Researcher: The target is a DUF2442 domain-containing protein from Treponema: MHEKNGIVYSDNPEPMLTVLEIKHMYSGVYMVKFSNDQIRLFDSTILKGEVFEPLSRPEIYENPMLKYGIVTWNNGQIDCSPEYMYKNSYEYNKSEIVVA

The starting nanobody is: EVQLVESGGGLVQPGGSLRLSCAASGRTLRLIVDAWYRQAPGKGRELVAGIIFNGNTKYADSVKGRFTISRDNAKNTLYLQMNSLRPEDTAVYYCAAFGLDDSLGDNTLSDIYFYWGQGTLVTVSS

In silico complex, binder last:
């Protein structure tokens, strides 16, 4: 924390995760690359509530978009924060499988 | 490069069982998802079952409780156990794999490739 002109600035800022890339795999499951260079897998079916209901339809869940590092669907009417996606995703292990 | 070869299809009576196998060979991509898809005549391909790198599975509603996807990593083989088969399960079944090829070192999702097998026909009929 430091202060300038009465405004407090954090020397230890909150995590500023953004989504750099997202790709639909199948059935509402996505690979997501975050600004910390991690690639993680996110299953959007964990999203509950009326606002997320359209994600049950293929034409919606197959077409994610990025707006300023935030994943959106349905022409921006649905979004999911990068922090939530990160917390509820699975880390992809780069060395998992080798085929002879 | 990566080759996927399905086997185990055939003609079976309603209520019967089949086990499909998918052998993978060639230089591999880092595995993200293995999946089974099917395509009935005049229809698009649909996901039947998927298994991701951490072992979690997903199934189409029409096959839940009847089909089981599994993977033998030692044999690099994907399986689909199909029980209580119905005529509507008649289709060509395809093995699919999604893999990340980061030989360019960029760690980008644009390097995710999708591979299909050639398909194996399953016919469920009296």
């Amino acid at each position: 924390m430091h202060e300038k002109n009465g405004i407090v600035y954090s020397d230890n800022p909150e995590p500023m995760l953004t989504v750099l890339e997202i790709k639909h795999m199948y059935s509402g499951v996505y690979m997501v690359k975050f600004s910390n260079d991690q690639i993680r897998l996110f299953d959007s079916t964990i999203l509950k509530g009326e606002v997320f209901e359209p994600l049950s339809r293929p034409e919606i869940y197959e077409n994610p978009m990025l707006k300023y590092g935030i994943v959106t669907w349905n022409n921006g009417q649905i979004d999911c924060s990068p922090e939530y996606m990160y917390k509820n995703s699975y880390e992809y292990n780069k060395s998992e499988i080798v085929v002879a | 490069e990566v080759q996927l070869v399905e086997s185990g299809g055939g003609l079976v009576q309603p209520g019967g069982s089949l086990r499909l196998s998918c052998a993978a060979s060639g230089r591999t991509l880092r595995l993200i998802v293995d999946a089974w898809y099917r395509q009935a005549p005049g229809k698009g391909r649909e996901l039947v079952a998927g298994i991701i790198f951490n072992g979690n599975t997903k199934y189409a509603d029409s096959v839940k409780g009847r089909f089981t996807i599994s993977r033998d990593n030692a044999k690099n083989t994907l399986y689909l156990q199909m029980n209580s088969l119905r005529p509507e399960d008649t289709a060509v079944y395809y093995c699919a794999a999604f893999g990340l090829d980061d030989s360019l070192g960029d760690n980008t999702l644009s390097d995710i490739y999708f591979y299909w097998g050639q398909g194996t026909l399953v016919t469920v009929s009296s």

Where do they meet?

Modeller: The binder covers target strands bearing Met25, Met31, Ile39 and Leu41, and a loop running from Tyr90 to Ala100. Numbering is sequential along each chain, not an antibody scheme. All structures and outcomes here are computed, not measured.

Researcher: What does Leu109→Arg do in CDR3?

Modeller: Predicted affinity falls. Leucine nestles among target residues including Ile22, Met31, Val32 and Ile39. The mutant has no reliable pose, but charge probably suits this largely hydrophobic patch poorly.

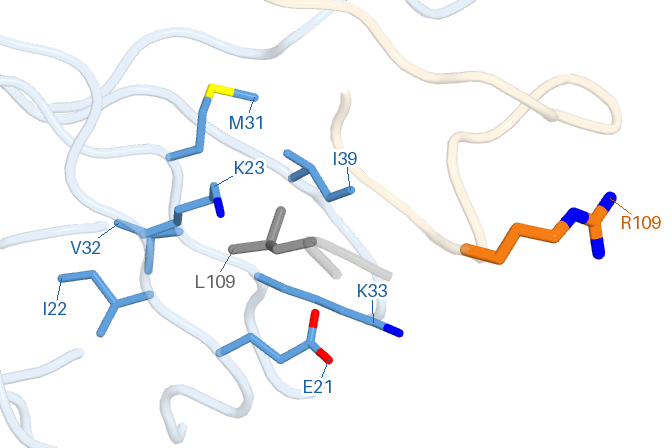
Leu109→Arg overlaid on the lead's pose, old side chain gray and new orange, with target residues including Met31 and Ile39 in blue. Throughout, dashed lines are the polar contacts of just the one model drawn; the discussion ignores those that don't recur across predictions.

Researcher: And Asn54→Phe in CDR2?

Modeller: It is predicted to impair binding. Asparagine only grazes target Tyr90, and the mutant's placement is uncertain, so contacts don't explain the loss.

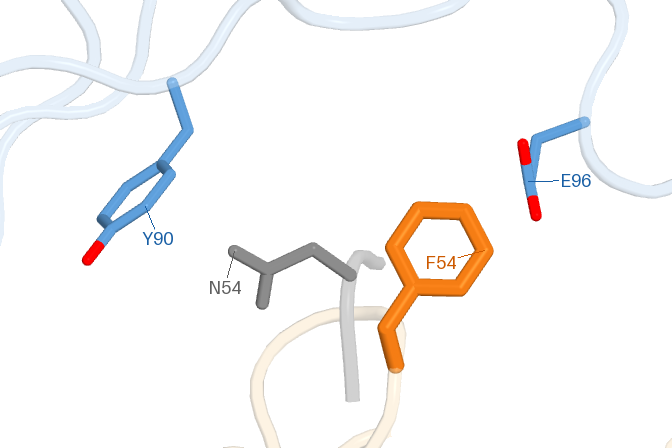
Asn54→Phe overlaid near target Tyr90 and Glu96.

Researcher: Arg30→Ile + Thr108→Tyr, in CDR1 and CDR3?

Modeller: A predicted loss. Arg30 lies against target Tyr92 and Lys94, while Thr108 hydrogen-bonds to target Glu21. No dependable pose emerges, and either mutation could be responsible.

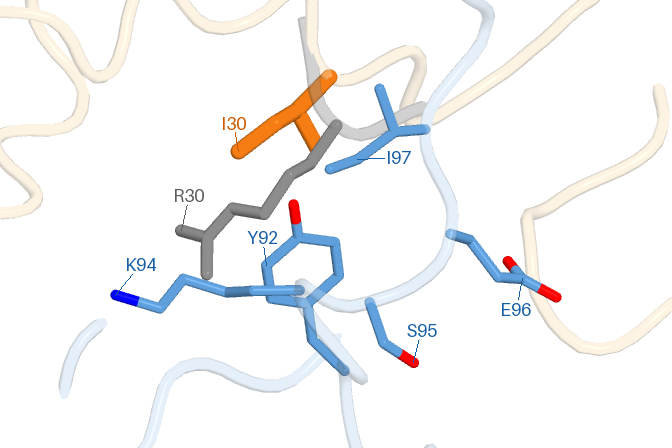
Arg30→Ile near target Tyr92 and Lys94.

Researcher: Asp106→Ser + Leu109→Tyr, both in CDR3?

Modeller: Predicted affinity falls, with no clear pose. Asp106 merely brushes target Lys33. Tyrosine may crowd the leucine's niche, though its effect isn't isolated.

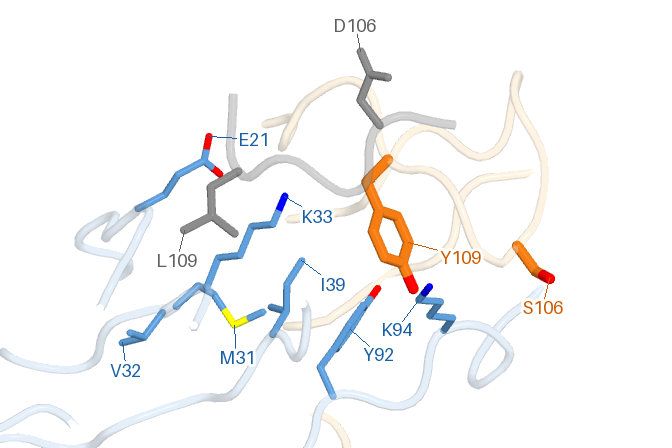
Asp106→Ser + Leu109→Tyr overlaid near target Met31, Lys33 and Ile39.

Researcher: What about Ile32→Leu in CDR1?

Modeller: Predicted affinity is essentially unchanged. Leucine keeps contact with target Tyr92 but not Met31. Binder Arg30 gains contact with target Glu96 and loses its backbone hydrogen bond to Tyr92. The similar side chain seems tolerated, but isn't kept.

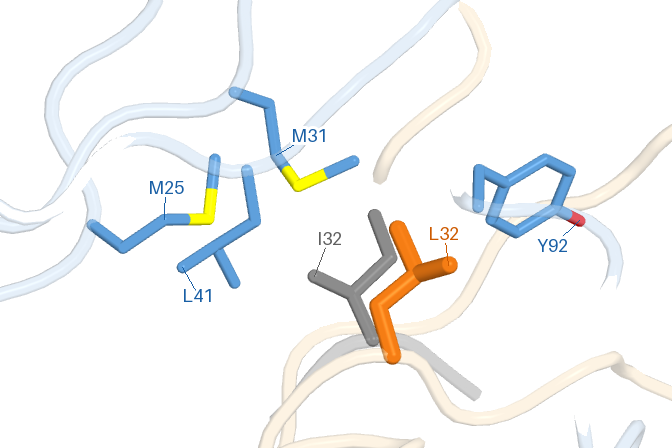
Ile32→Leu beside target Met31 and Tyr92.

Researcher: Lys58→Glu in CDR2?

Modeller: A large predicted loss. Lysine forms a salt bridge with target Asp43 and touches Tyr26 and Val29. The mutant can't be placed reliably, but reversing the charge plausibly turns attraction into repulsion.

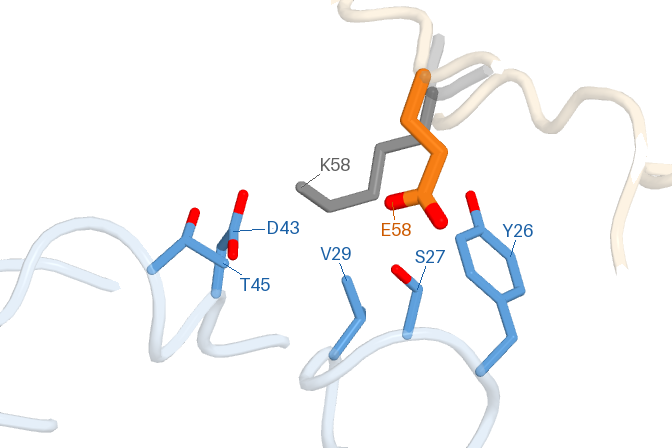
Lys58→Glu overlaid near target Tyr26 and Asp43.

Researcher: Thr108→Asp?

Modeller: Predicted binding holds level. The hydrogen bond to target Glu21 gives way to two neighbouring negative charges, and the contacts don't show why that is tolerated. Threonine stays.

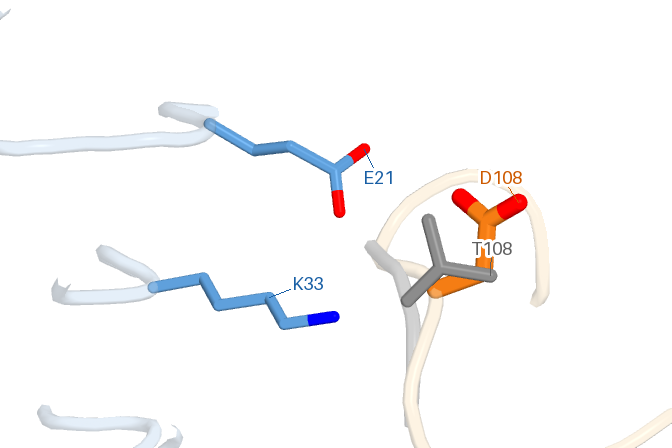
Thr108→Asp beside target Glu21 and Lys33.

Researcher: How does Arg30→Glu fare?

Modeller: Predicted affinity falls, and the pose is unresolved. Glutamate could in principle keep the backbone bond to target Tyr92, so arginine's reach or charge may be what matters.

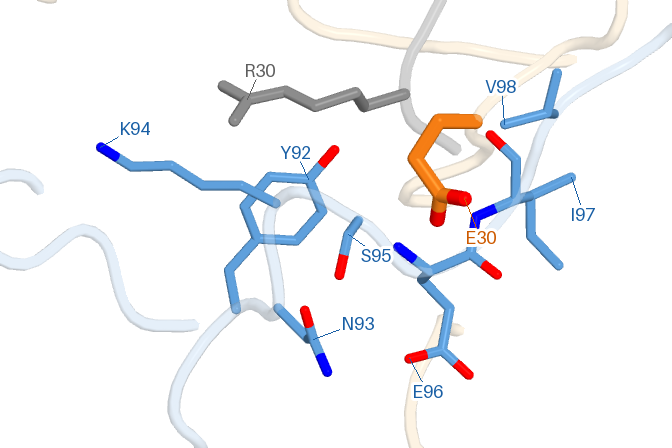
Arg30→Glu overlaid near target Tyr92, Lys94 and Glu96.

Researcher: Thr28→Asn in CDR1?

Modeller: A predicted loss, so the starting design remains the current lead. Threonine rests against target Val98 and Val99. The more polar asparagine may suit them less, though there is no firm pose to inspect.

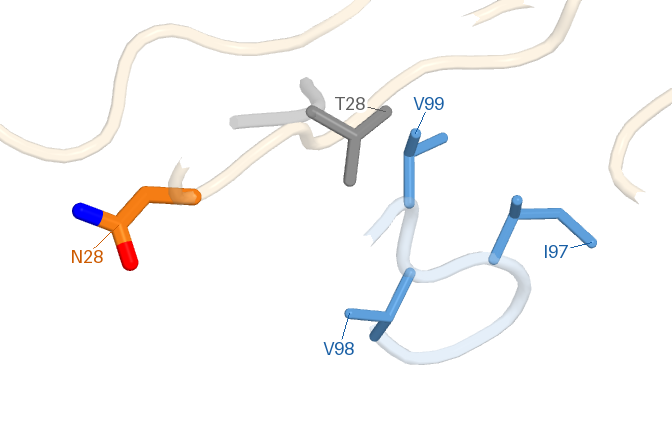
Thr28→Asn overlaid near target Val98 and Val99.

Researcher: Thr28→Pro + Asp111→Asn, in CDR1 and CDR3?

Modeller: Predicted affinity rises sharply, making this the current lead. Pro28 only skims target Val98, Val99 and Ala100, and position 111 has no lasting contact before or after. Binder Asp102 gains a salt bridge to target Lys94, while some packing elsewhere disappears. Proline may stiffen CDR1, or removing a charge may reposition CDR3, but neither mutation can be credited alone.

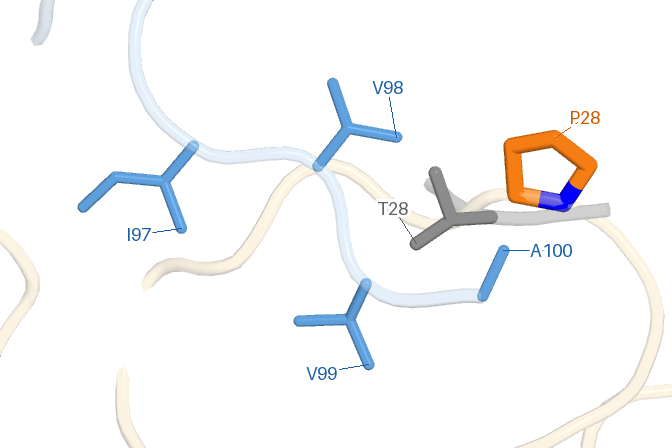
Thr28→Pro beside target Val98, Val99 and Ala100.

Researcher: On that background, Arg30→Ser + Ile52→Val?

Modeller: Predicted affinity falls steeply. Arg30 hydrogen-bonds to the backbone of target Lys94, and Ile52 in CDR2 meets target Leu41 and Tyr90. Shortening either could remove support, and no convincing pose remains.

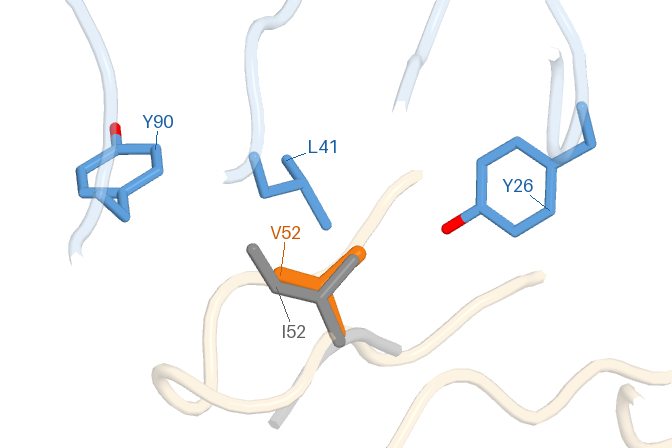
Ile52→Val overlaid near target Leu41 and Tyr90.

Researcher: Gly99→Leu in CDR3?

Modeller: A predicted gain, and it is carried forward. Glycine has no stable contact, whereas leucine reaches the target's Val99. That hydrophobic contact apparently outweighs losing two links: binder Arg30's backbone bond to target Tyr92, and binder Asp102's salt bridge.

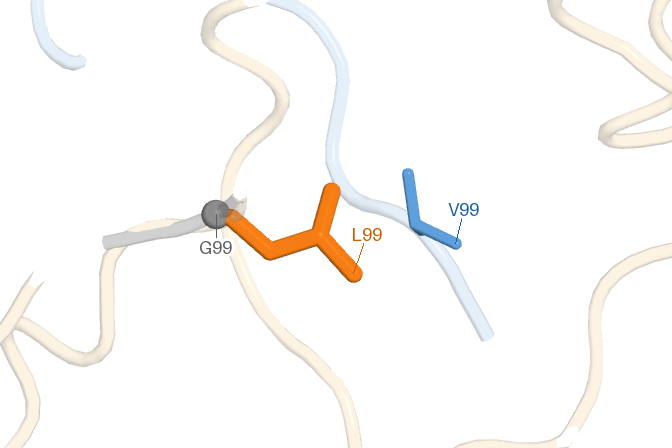
Gly99→Leu beside target Val99.

Researcher: Phe53→Ser in CDR2?

Modeller: It is predicted to impair binding severely. The ring spans target Leu41, Tyr90, Glu91, Tyr92 and Glu96, while serine engages only Asn93, hydrogen-bonding to its backbone. Binder Leu29 and Leu31 also lose backbone bonds to the target loop, suggesting that the ring helps hold it in place.

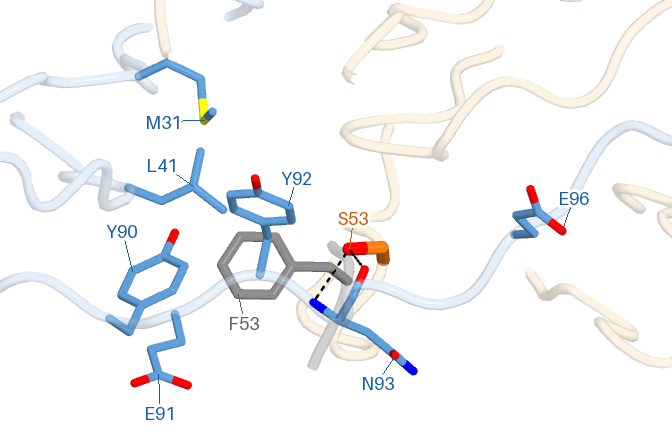
Phe53→Ser among target Leu41, Tyr90, Tyr92 and Asn93.

Researcher: Ile112→Val in CDR3?

Modeller: Predicted affinity falls. Valine keeps target Lys23 and Met31 but no longer reaches Met25, and binder Phe53 and Leu109 lose some packing too. Isoleucine's extra carbon seems to fill useful space.

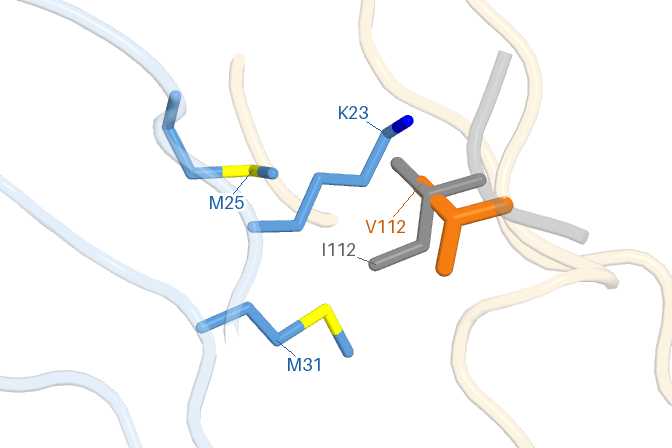
Ile112→Val beside target Lys23, Met25 and Met31.

Researcher: Asn107→Trp, in the same loop?

Modeller: The predicted loss is large. Asn107 hydrogen-bonds to the backbone of target Asp37 and, through its own backbone, to target Lys33. The mutant finds no settled pose, and a bulky ring probably disrupts this polar fit.

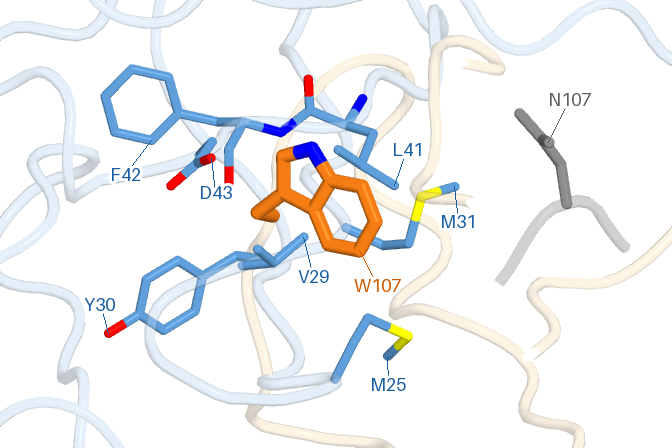
Asn107→Trp overlaid on the lead's pose, with target Met25, Met31 and Leu41.

Researcher: What happens with Ile32→His?

Modeller: Predicted affinity falls sharply, leaving no trustworthy pose. Isoleucine sits against target Met31 and Tyr92. Since leucine is tolerated in the starting design, this spot seems to prefer an aliphatic group to a polar ring.

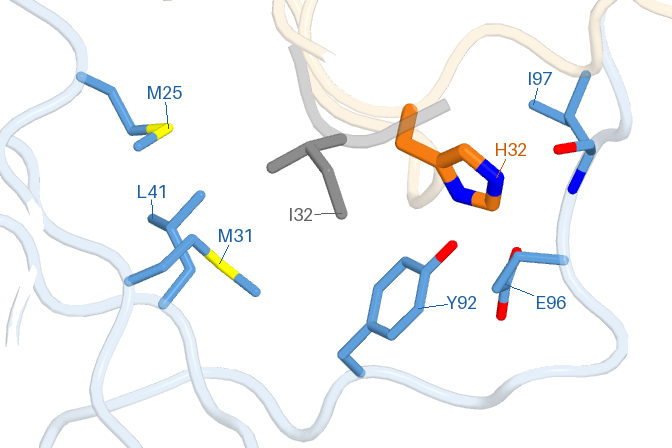
Ile32→His overlaid near target Met31 and Tyr92.

Researcher: Asn107→Phe + Ile112→Phe?

Modeller: A heavy predicted loss, with the placement uncertain. Phenylalanine lacks asparagine's hydrogen-bonding amide, and at 112 it may crowd target Met25 and Met31. The two effects can't be separated.

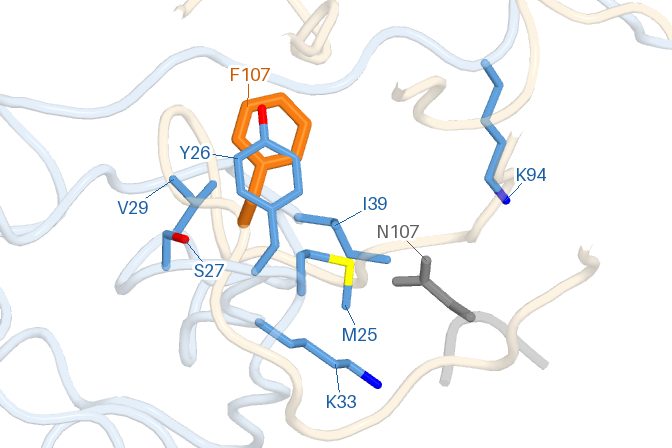
Asn107→Phe overlaid on the lead's pose, with target Lys33, Ile39 and Lys94.

Researcher: Gly50→Lys in CDR2?

Modeller: This is predicted to impair binding greatly. Glycine has only glancing contact with target Tyr26. There may be no room for a long, charged side chain, but without a reliable pose that remains an inference.

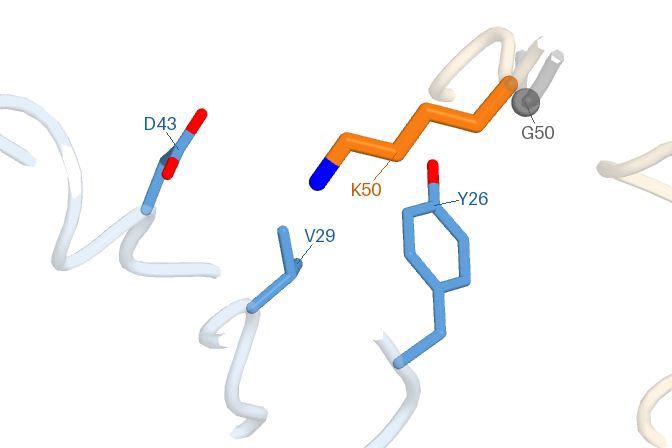
Gly50→Lys overlaid near target Tyr26, Val29 and Asp43.

Researcher: Leu100→Tyr in CDR3?

Modeller: Predicted affinity rises, and the mutant becomes the current lead. Tyrosine retains contact with target Tyr92 and adds Lys94, perhaps because its ring offers a broader surface. Binder Asn107 gains a hydrogen bond to target Asp37, although binder Arg30 loses its bond to target Lys94 and binder Leu109 its contact with target Lys33.

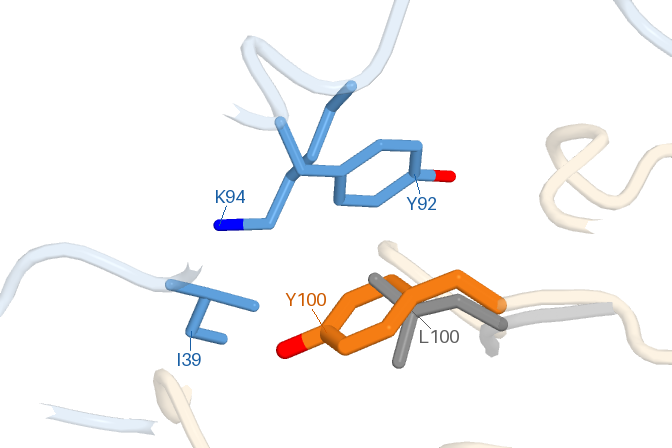
Leu100→Tyr beside target Ile39, Tyr92 and Lys94.

Researcher: Which design is best overall?

Modeller: The one carrying Thr28→Pro + Gly99→Leu + Leu100→Tyr + Asp111→Asn, with a confidently modelled interface and a large predicted gain over the start. Its sequence is: EVQLVESGGGLVQPGGSLRLSCAASGRPLRLIVDAWYRQAPGKGRELVAGIIFNGNTKYADSVKGRFTISRDNAKNTLYLQMNSLRPEDTAVYYCAAFLYDDSLGDNTLSNIYFYWGQGTLVTVSS

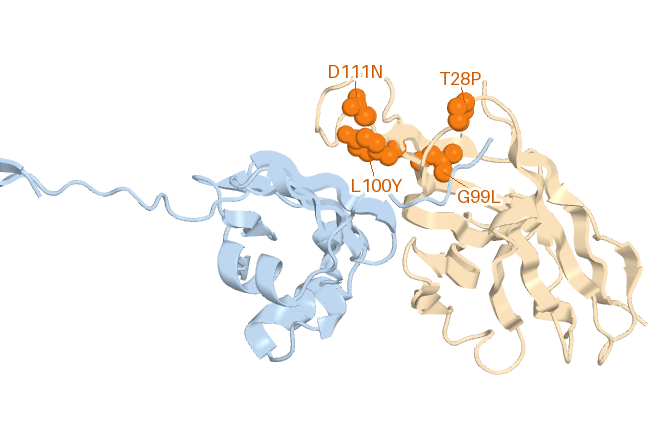
The whole complex, target pale blue and binder pale orange, with side chains that differ from the start as orange spheres.

Researcher: So what does this target want from a binder?

Modeller: Over the target's strands, the predictions favor closely fitting hydrophobic side chains: binder Leu109, Ile112, and isoleucine or leucine at 32. Along the target's loop, they favor binder rings at 53 and 100 against Tyr92, and binder Leu99 against target Val99, while CDR1 pairs with that loop backbone to backbone. The main polar anchors appear to be binder Lys58 opposite target Asp43, and binder Asn107 beside target Asp37. Arg30 is worth keeping, and Pro28 and Asn111 are supported only as a pair.

The predictions argue against reversing the binder's charge at 58, introducing charge at 109 or a polar ring at 32, shrinking 53 or 112, and placing bulky side chains at 50, 54 or 107.